# Nanobody replacements against a Clostridia kinase

Target, a kinase from Clostridia (possibly a single domain): MRLQTVQDALNQKNIRFEYTEEDGCGSLDFMFRGLKFHVWEYHDGVWGAETNIYEAGRSEDIEGDYEEKIAGEILSWPDMINN

Starting nanobody: QVQLVESGGGLVQAGGSLRLSCAVSGRKFSPYAMGWFRQAPGKEREFVATIRWSDGNTLYADSVKGRFTISRDTAKNMVFLQMNSLKIEDTALYYCAVTHPGPISYLDAQDEYVYWGQGTQVTVSS

The two are predicted to dock like this:
Amino acid sequence: MRLQTVQDALNQKNIRFEYTEEDGCGSLDFMFRGLKFHVWEYHDGVWGAETNIYEAGRSEDIEGDYEEKIAGEILSWPDMINN
Amino acid sequence: QVQLVESGGGLVQAGGSLRLSCAVSGRKFSPYAMGWFRQAPGKEREFVATIRWSDGNTLYADSVKGRFTISRDTAKNMVFLQMNSLKIEDTALYYCAVTHPGPISYLDAQDEYVYWGQGTQVTVSS
Repeated sequence: MRLQTVQDALNQKNIRFEYTEEDGCGSLDFMFRGLKFHVWEYHDGVWGAETNIYEAGRSEDIEGDYEEKIAGEILSWPDMINN
Repeated sequence: QVQLVESGGGLVQAGGSLRLSCAVSGRKFSPYAMGWFRQAPGKEREFVATIRWSDGNTLYADSVKGRFTISRDTAKNMVFLQMNSLKIEDTALYYCAVTHPGPISYLDAQDEYVYWGQGTQVTVSS
């Protein structure tokens, strides 16, 4: 199972997600505060992820330490409380 | 409440420079982004520049790219707008604004900005 660092961040925030994997690349799809987010791995000579984690309306490619960057953003979000 | 106080506006000749500052005060502050909008008389308010607070990533309106630079001081909760090569069409009331804590859809959408300063006037003369 891939994107474990991101999955751990989502679990820590109690955010439900769908995980899929194809051709050795992991994909995460989830909702937060009414916005749809994706983290879609790719491997085109280098590892990266296509994600809208920083602007839900705009997708971008992140390479290098993308799991740490994406997980860090998710952990920065306000807590989701059903109160 | 959060209060935003702009400073640095004024009268300047075309081709000149100004530096705007915005200080955030009040209770603990955690916006997703902090930026600048402007409104000329008879026109709709428009996006100028914004900076993502967590990592300093910036976004500029096409009309100001290469001339304006946004920056931040996270320790002082301040944002700055360095305006160079000013043009008459840059004349406007400049507002500092902050978003809600996030996540957000678009950094340049004024609907994402929930606290606004009173504005500082920039007037560019020929």

The target site includes aromatic Phe32, Phe37 and Trp77, a loop from Tyr54 to Arg58, and helical Glu73. The nanobody meets it mainly through CDR3, with help from CDR1 and CDR2. Numbering is sequential along each chain rather than by an antibody scheme.

All structures and binding outcomes here are computer predictions, not measurements. Each variant is made from and compared with the working design, the best so far, and replacements are always in the nanobody.

## p.Arg52Thr

Q: Arg52 in CDR2 rests against target Tyr54. Suppose it becomes threonine: is that a predicted upgrade for binding?

A: No, a large downgrade. No reliable pose emerges. Threonine probably lacks the reach to cover the target's ring.

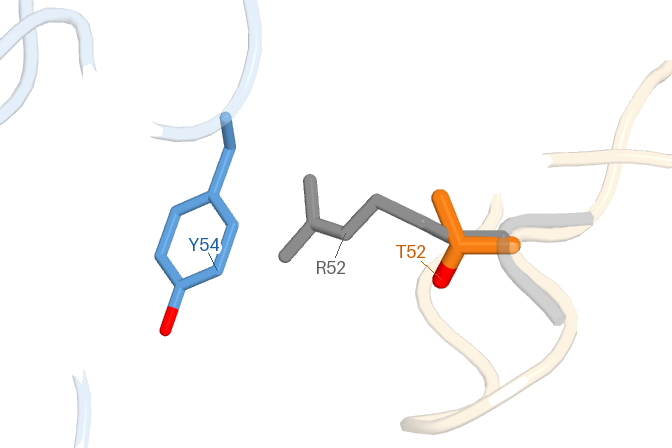
The p.Arg52Thr replacement overlaid on the working design's pose near Tyr54, with the old side chain gray, the new one orange and target residues blue. The close-ups each come from a single predicted structure, whose polar contacts are dashed; the discussion ignores those that don't recur across predictions.

## p.Tyr32Trp + p.Gly102Lys + p.Asp108Tyr

Q: Tyr32 in CDR1 hydrogen-bonds to target Glu73 and the Tyr54 backbone. In CDR3, Gly102's backbone bonds to target Arg33, and Asp108 forms a salt bridge with target Arg58. Are these replacements likely to reinforce the interaction?

A: No, they likely undermine it, and the pose is uncertain. Tyrosine cannot form that salt bridge, but the replacements' effects are inseparable here.

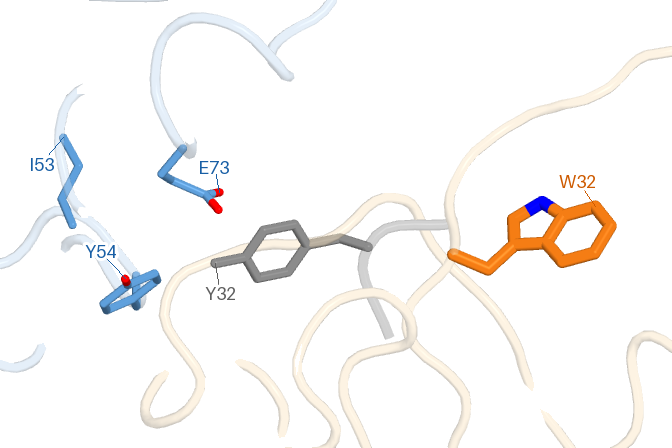
The p.Tyr32Trp replacement overlaid on the working design's pose near target Ile53, Tyr54 and Glu73.

## p.Arg52Glu

Q: What is the expected binding outcome when Arg52, lying against target Tyr54, becomes glutamate?

A: Likely much impaired, with no dependable pose. Reversing the charge may be costly near acidic target residues such as Glu55.

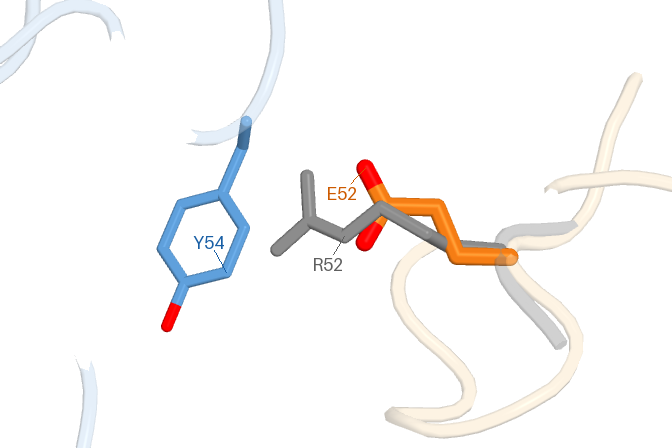
The p.Arg52Glu replacement overlaid on the working design's pose near target Tyr54.

## p.Tyr106Arg

Q: Tyr106 in CDR3 lies against target Gly57 and Arg58 and hydrogen-bonds to the Gly57 backbone. Would arginine be a predicted upgrade?

A: No, a steep downgrade. The model cannot place the nanobody reliably. Exchanging a flat ring for a positive charge beside target Arg58 plausibly costs packing and adds repulsion.

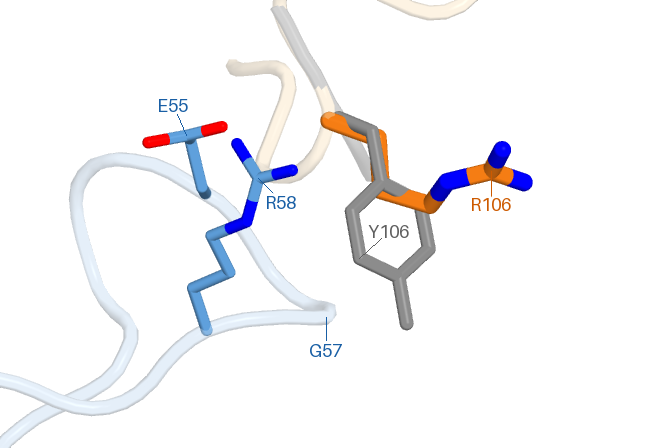
The p.Tyr106Arg replacement overlaid on the working design's pose near target Glu55, Gly57 and Arg58.

## p.Arg52Ile + p.Gly102Glu + p.Leu107His

Q: Arg52 touches target Tyr54, Gly102 bonds to target Arg33, and Leu107 in CDR3 leans on target Glu55 while bonding to it through the backbone. Is this combination likely to reinforce binding?

A: No, binding is likely undermined, and placement is doubtful. Losing Arg52 could contribute, given the earlier variants, but is not isolated.

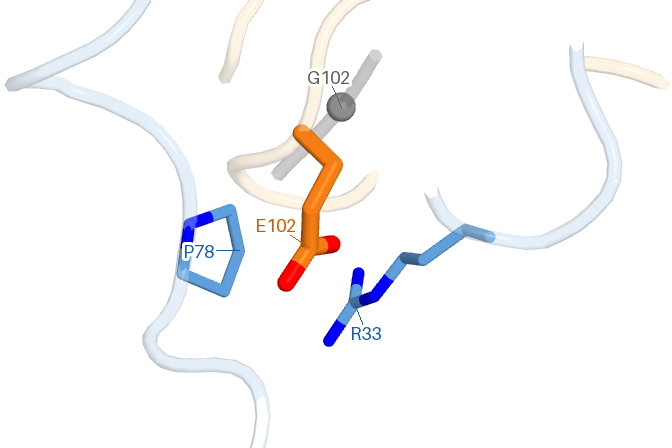
The p.Gly102Glu replacement overlaid on the working design's pose near target Arg33 and Pro78.

## p.Tyr32Ile + p.Ile104Ala + p.Asp108Glu

Q: Tyr32 bonds to target Tyr54 and Glu73, Ile104 in CDR3 pairs backbones with target Ala56, and Asp108 bridges to target Arg58. What binding outcome is expected?

A: Likely impaired, without a trustworthy pose. Isoleucine lacks tyrosine's hydroxyl, alanine offers less surface, and glutamate moves the charge outward; any could matter.

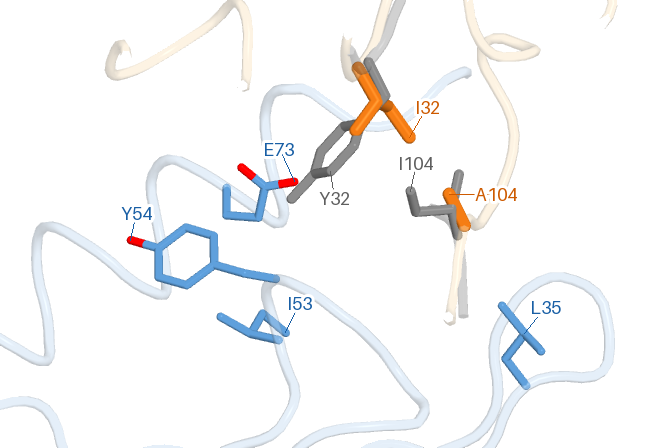
The p.Tyr32Ile and p.Ile104Ala replacements overlaid on the working design's pose near target Leu35, Ile53, Tyr54 and Glu73.

## p.Pro103Ala

Q: Pro103 in CDR3 nestles among target Phe32, Leu35, Phe37 and Trp77. Suppose alanine takes its place: is that a predicted upgrade?

A: No, a severe downgrade, leaving the pose unresolved. Proline probably both fills this hydrophobic pocket and stiffens the loop.

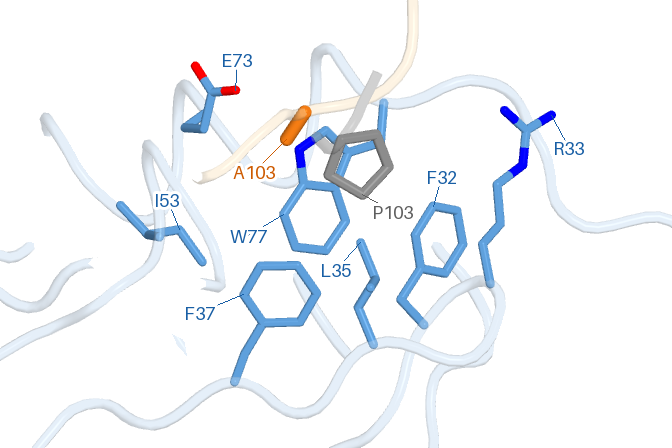
The p.Pro103Ala replacement overlaid on the working design's pose near target Phe32, Leu35, Phe37 and Trp77.

## p.Gly102Leu

Q: Gly102 contacts target Arg33 through a backbone hydrogen bond. Is leucine likely to reinforce the interaction?

A: No, it likely undermines it badly. No convincing pose appears, and the original contact does not explain why, since leucine has the same backbone groups.

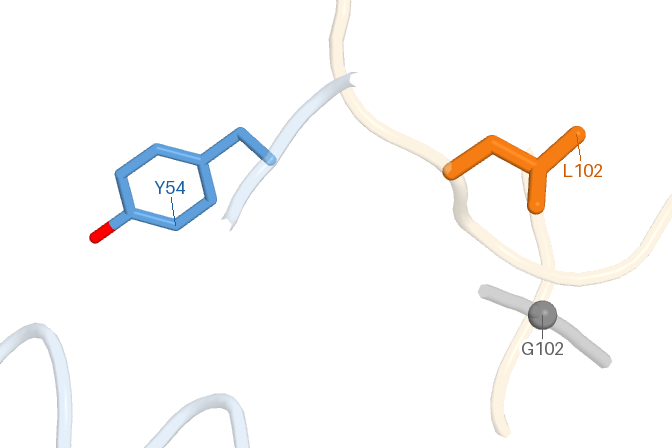
The p.Gly102Leu replacement overlaid on the working design's pose near target Tyr54.

## p.Arg52His

Q: What binding outcome is expected if histidine replaces Arg52 against target Tyr54?

A: Likely greatly impaired, with uncertain placement. A shorter, mostly neutral ring apparently cannot stand in for arginine's length and positive charge.

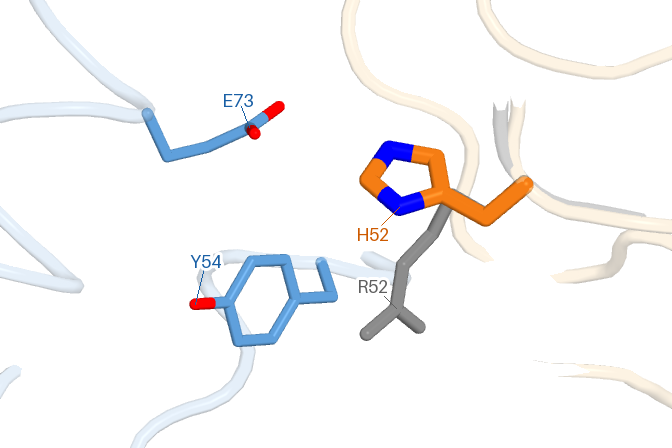
The p.Arg52His replacement overlaid on the working design's pose near target Tyr54 and Glu73.

## p.Gly102Ala

Q: Suppose Gly102, backbone-bonded to target Arg33, becomes alanine. Is that a predicted upgrade?

A: No, a large downgrade, with no credible pose. The methyl group may restrict the loop without adding enough contact to compensate.

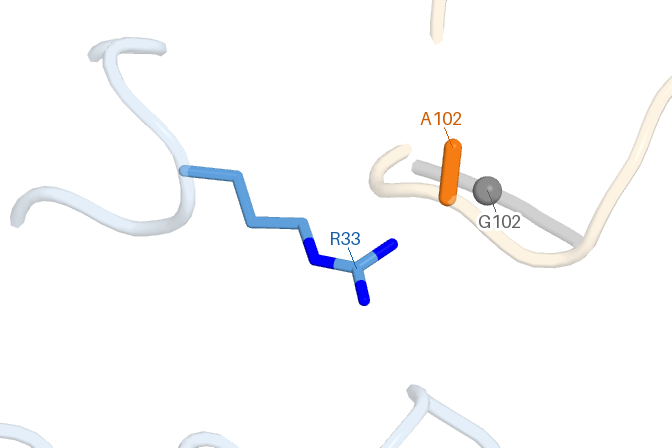
The p.Gly102Ala replacement overlaid on the working design's pose near target Arg33.

## p.Gly102Lys

Q: Is lysine alone, in place of Gly102 and beside its target partner Arg33, likely to reinforce binding?

A: No, binding is likely heavily undermined, and the pose is unreliable. Like charges may repel, although that cannot explain the losses with neutral side chains.

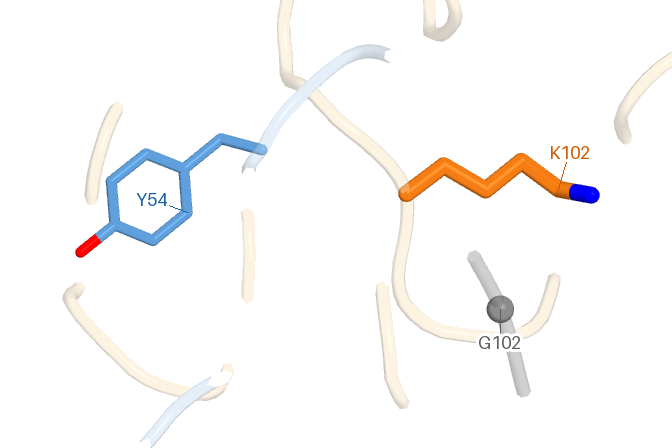
The p.Gly102Lys replacement overlaid on the working design's pose near target Tyr54.

## p.Pro103Tyr

Q: Pro103 sits against target Phe32, Leu35, Phe37 and Trp77. What binding outcome is expected with tyrosine?

A: Likely impaired, though less than with alanine. No firm pose results. The pocket seems to prefer proline's compact, rigid shape to a larger aromatic ring.

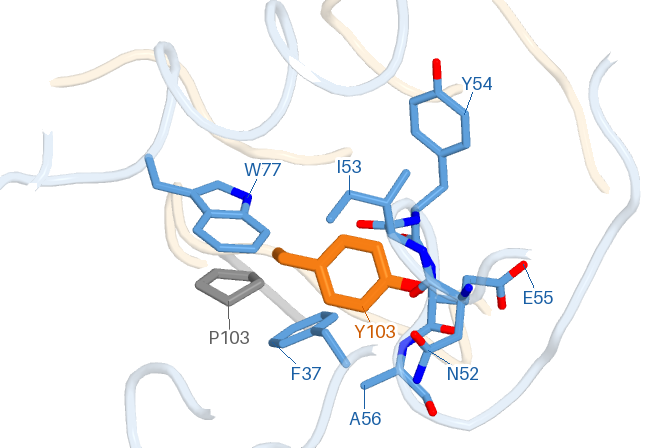
The p.Pro103Tyr replacement overlaid on the working design's pose near target Phe37, Tyr54, Ala56 and Trp77.

## p.Asp108Thr

Q: Asp108 pairs its charge with target Arg58. Would threonine be a predicted upgrade?

A: No, a downgrade, and the pose is in doubt. Neutral threonine cannot keep the salt bridge, which probably accounts for the loss.

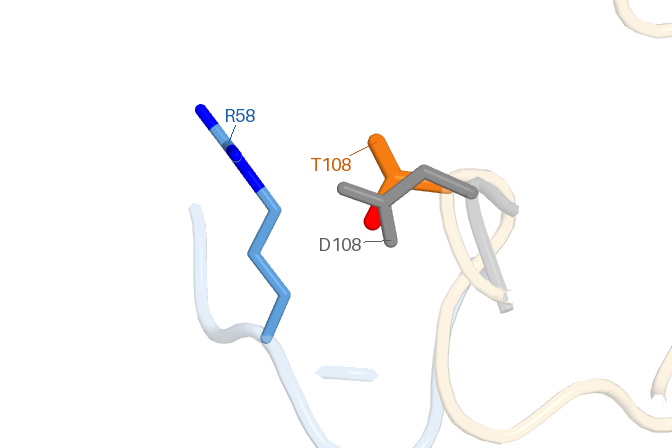
The p.Asp108Thr replacement near target Arg58.

## p.Gly102Trp

Q: Gly102 offers target Arg33 only a backbone hydrogen bond. Is tryptophan likely to reinforce the interaction?

A: Yes, likely reinforced, and this becomes the working design. Trp102 lies against target Arg33 in place of the hydrogen bond, while Pro103 loses contact with target Leu35. Broad aromatic rings pair well with arginine, so tryptophan may repay the loss of glycine's flexibility where alanine, leucine and lysine do not.

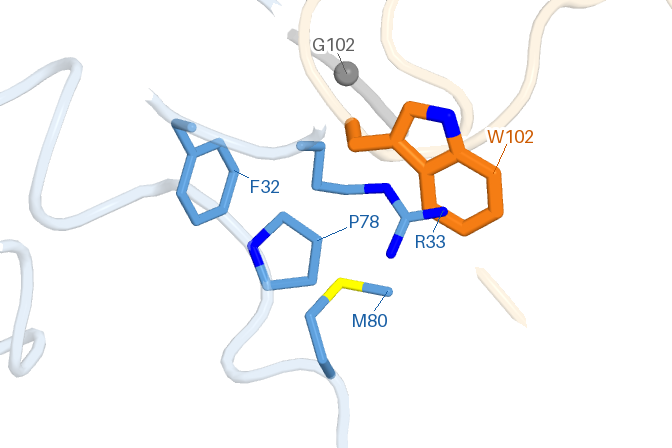
The p.Gly102Trp replacement near target Phe32, Arg33, Pro78 and Met80.

## p.Pro101His + p.Ser105Thr + p.Tyr106Val

Q: In CDR3, Pro101 touches target Pro78, Ser105 pairs backbones with target Gly57, and Tyr106 covers target Gly57 and Arg58. What binding outcome is expected?

A: Likely much impaired, with no dependable pose. Losing proline's rigidity or tyrosine's ring could be responsible, but no single replacement can be blamed.

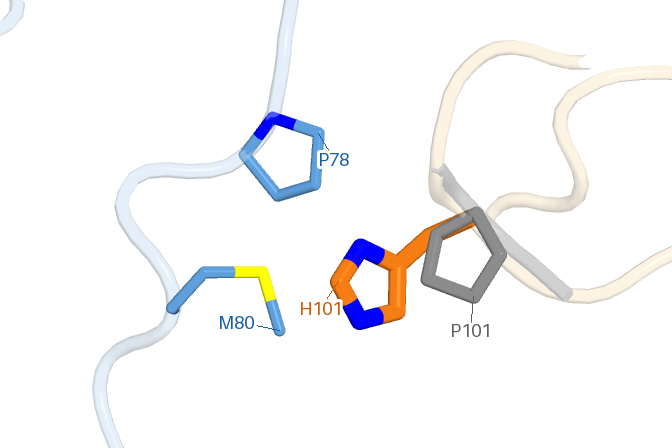
The p.Pro101His replacement overlaid on the working design's pose near target Pro78 and Met80.

## p.Tyr32Lys

Q: Tyr32 rests on target Glu73 and hydrogen-bonds to it and to the target's Tyr54 backbone. Suppose it becomes lysine: is that a predicted upgrade?

A: Yes, an upgrade, and it joins p.Gly102Trp in the working design. Lys32 gives up the Tyr54 bond but forms a salt bridge with target Glu73 and a hydrogen bond to target Ser76. Arg52 also gains a salt bridge with target Glu60. Better charge matching probably explains the gain.

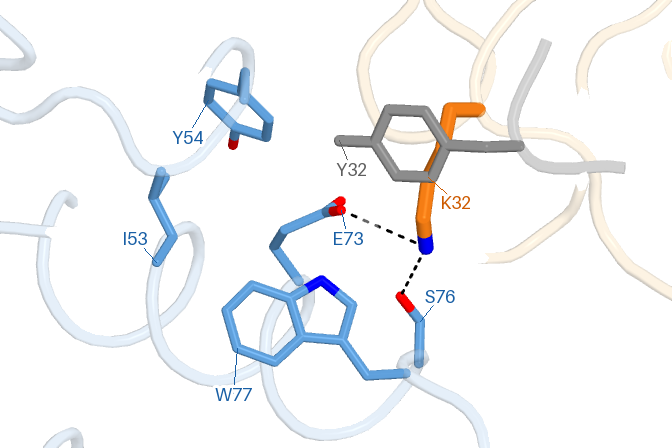
The p.Tyr32Lys replacement near target Tyr54, Glu73, Ser76 and Trp77.

## p.Arg52Leu + p.Ser105His + p.Leu107Gly

Q: Arg52 now engages target Tyr54 and Glu60, Ser105 pairs backbones with target Ala56 and Gly57, and Leu107 leans on and bonds to target Glu55. Are these replacements likely to reinforce binding?

A: No, they likely undermine it severely, leaving placement uncertain. Removing Arg52's charge is a plausible cause, though the other replacements may contribute.

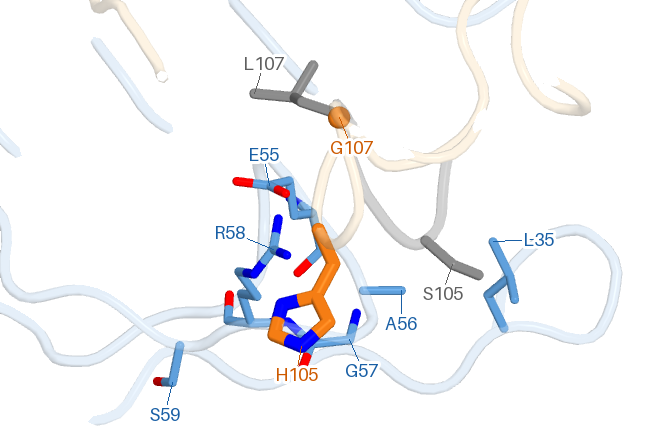
The p.Ser105His and p.Leu107Gly replacements overlaid on the working design's pose near target Leu35, Glu55, Ala56 and Gly57.

## p.Asn57Ser + p.Ser105Lys + p.Leu107Ala

Q: Asn57 in CDR2 grazes target Glu60, Ser105 pairs backbones with target Ala56 and Gly57, and Leu107 contacts target Glu55. What binding outcome is expected?

A: Likely improved, and all three enter the working design. Ser57 makes no lasting contact. Lys105 keeps the backbone bonds and lies along target Leu35, Ala56 and Gly57. Ala107 preserves leucine's contacts with target Glu55, which now also forms a salt bridge with Arg52 and touches Ile104. Lysine's long stem may add packing and alanine may make room, but the credit belongs to the combination.

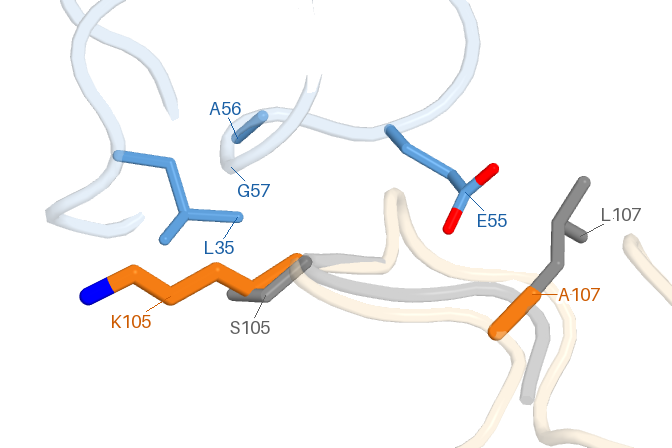
The p.Ser105Lys and p.Leu107Ala replacements near target Leu35, Glu55, Ala56 and Gly57.

## p.Ser54Thr

Q: Ser54 in CDR2 only brushes target Tyr54 and Glu73. Would threonine be a predicted upgrade?

A: No, more of a wash, so serine stays. Thr54 makes the same faint contacts, suggesting that an extra methyl group matters little at this edge.

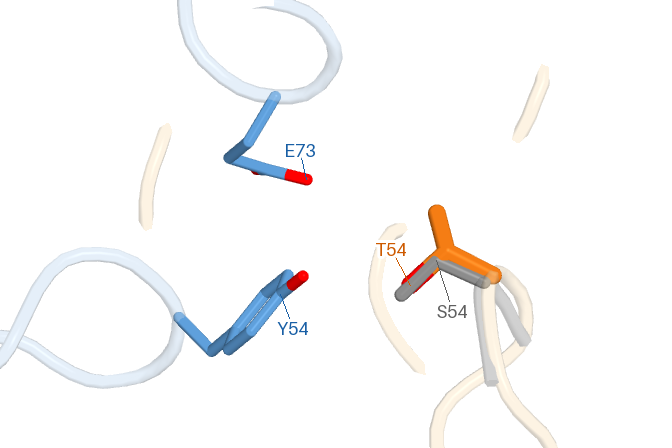
The p.Ser54Thr replacement near target Tyr54 and Glu73.

## The final design

The best design carries p.Tyr32Lys + p.Asn57Ser + p.Gly102Trp + p.Ser105Lys + p.Leu107Ala. Its modelled interface is confident, and its predicted binding is far better than the starting nanobody's.

Final sequence: QVQLVESGGGLVQAGGSLRLSCAVSGRKFSPKAMGWFRQAPGKEREFVATIRWSDGSTLYADSVKGRFTISRDTAKNMVFLQMNSLKIEDTALYYCAVTHPWPIKYADAQDEYVYWGQGTQVTVSS

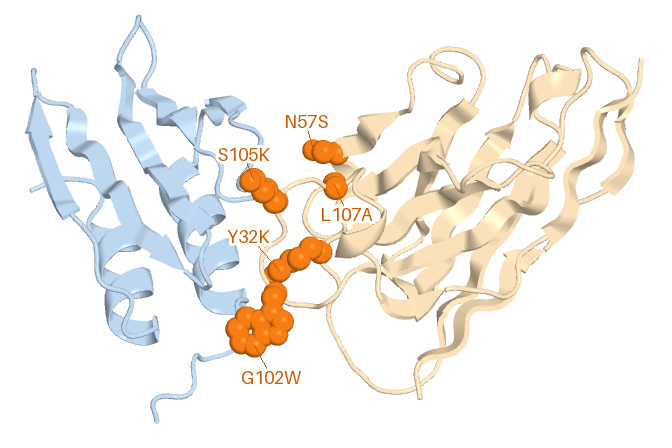
The final complex, with the target pale blue, the nanobody pale orange and side chains that differ from the start as orange spheres.

## What this target wants

The predictions favor rings at the CDR3 tip: Pro103 against target Phe32, Phe37 and Trp77, Trp102 against target Phe32, Arg33 and Pro78, and Pro101 beside target Pro78. Nanobody residues 104 to 107 follow the target's Glu55 to Gly57 stretch with backbone hydrogen bonds, while Tyr106 covers target Gly57 and Arg58. Lys105 and Ala107 suit this stretch, though they are tested only as part of a combination.

Around that core, the predictions favor complementary charges: Lys32 for target Glu73, Arg52 for target Glu55 and Glu60, and Asp108 for target Arg58. They disfavor replacing Arg52 or Pro103, putting arginine at nanobody position 106, neutralizing Asp108, and using alanine, leucine or lysine at nanobody position 102.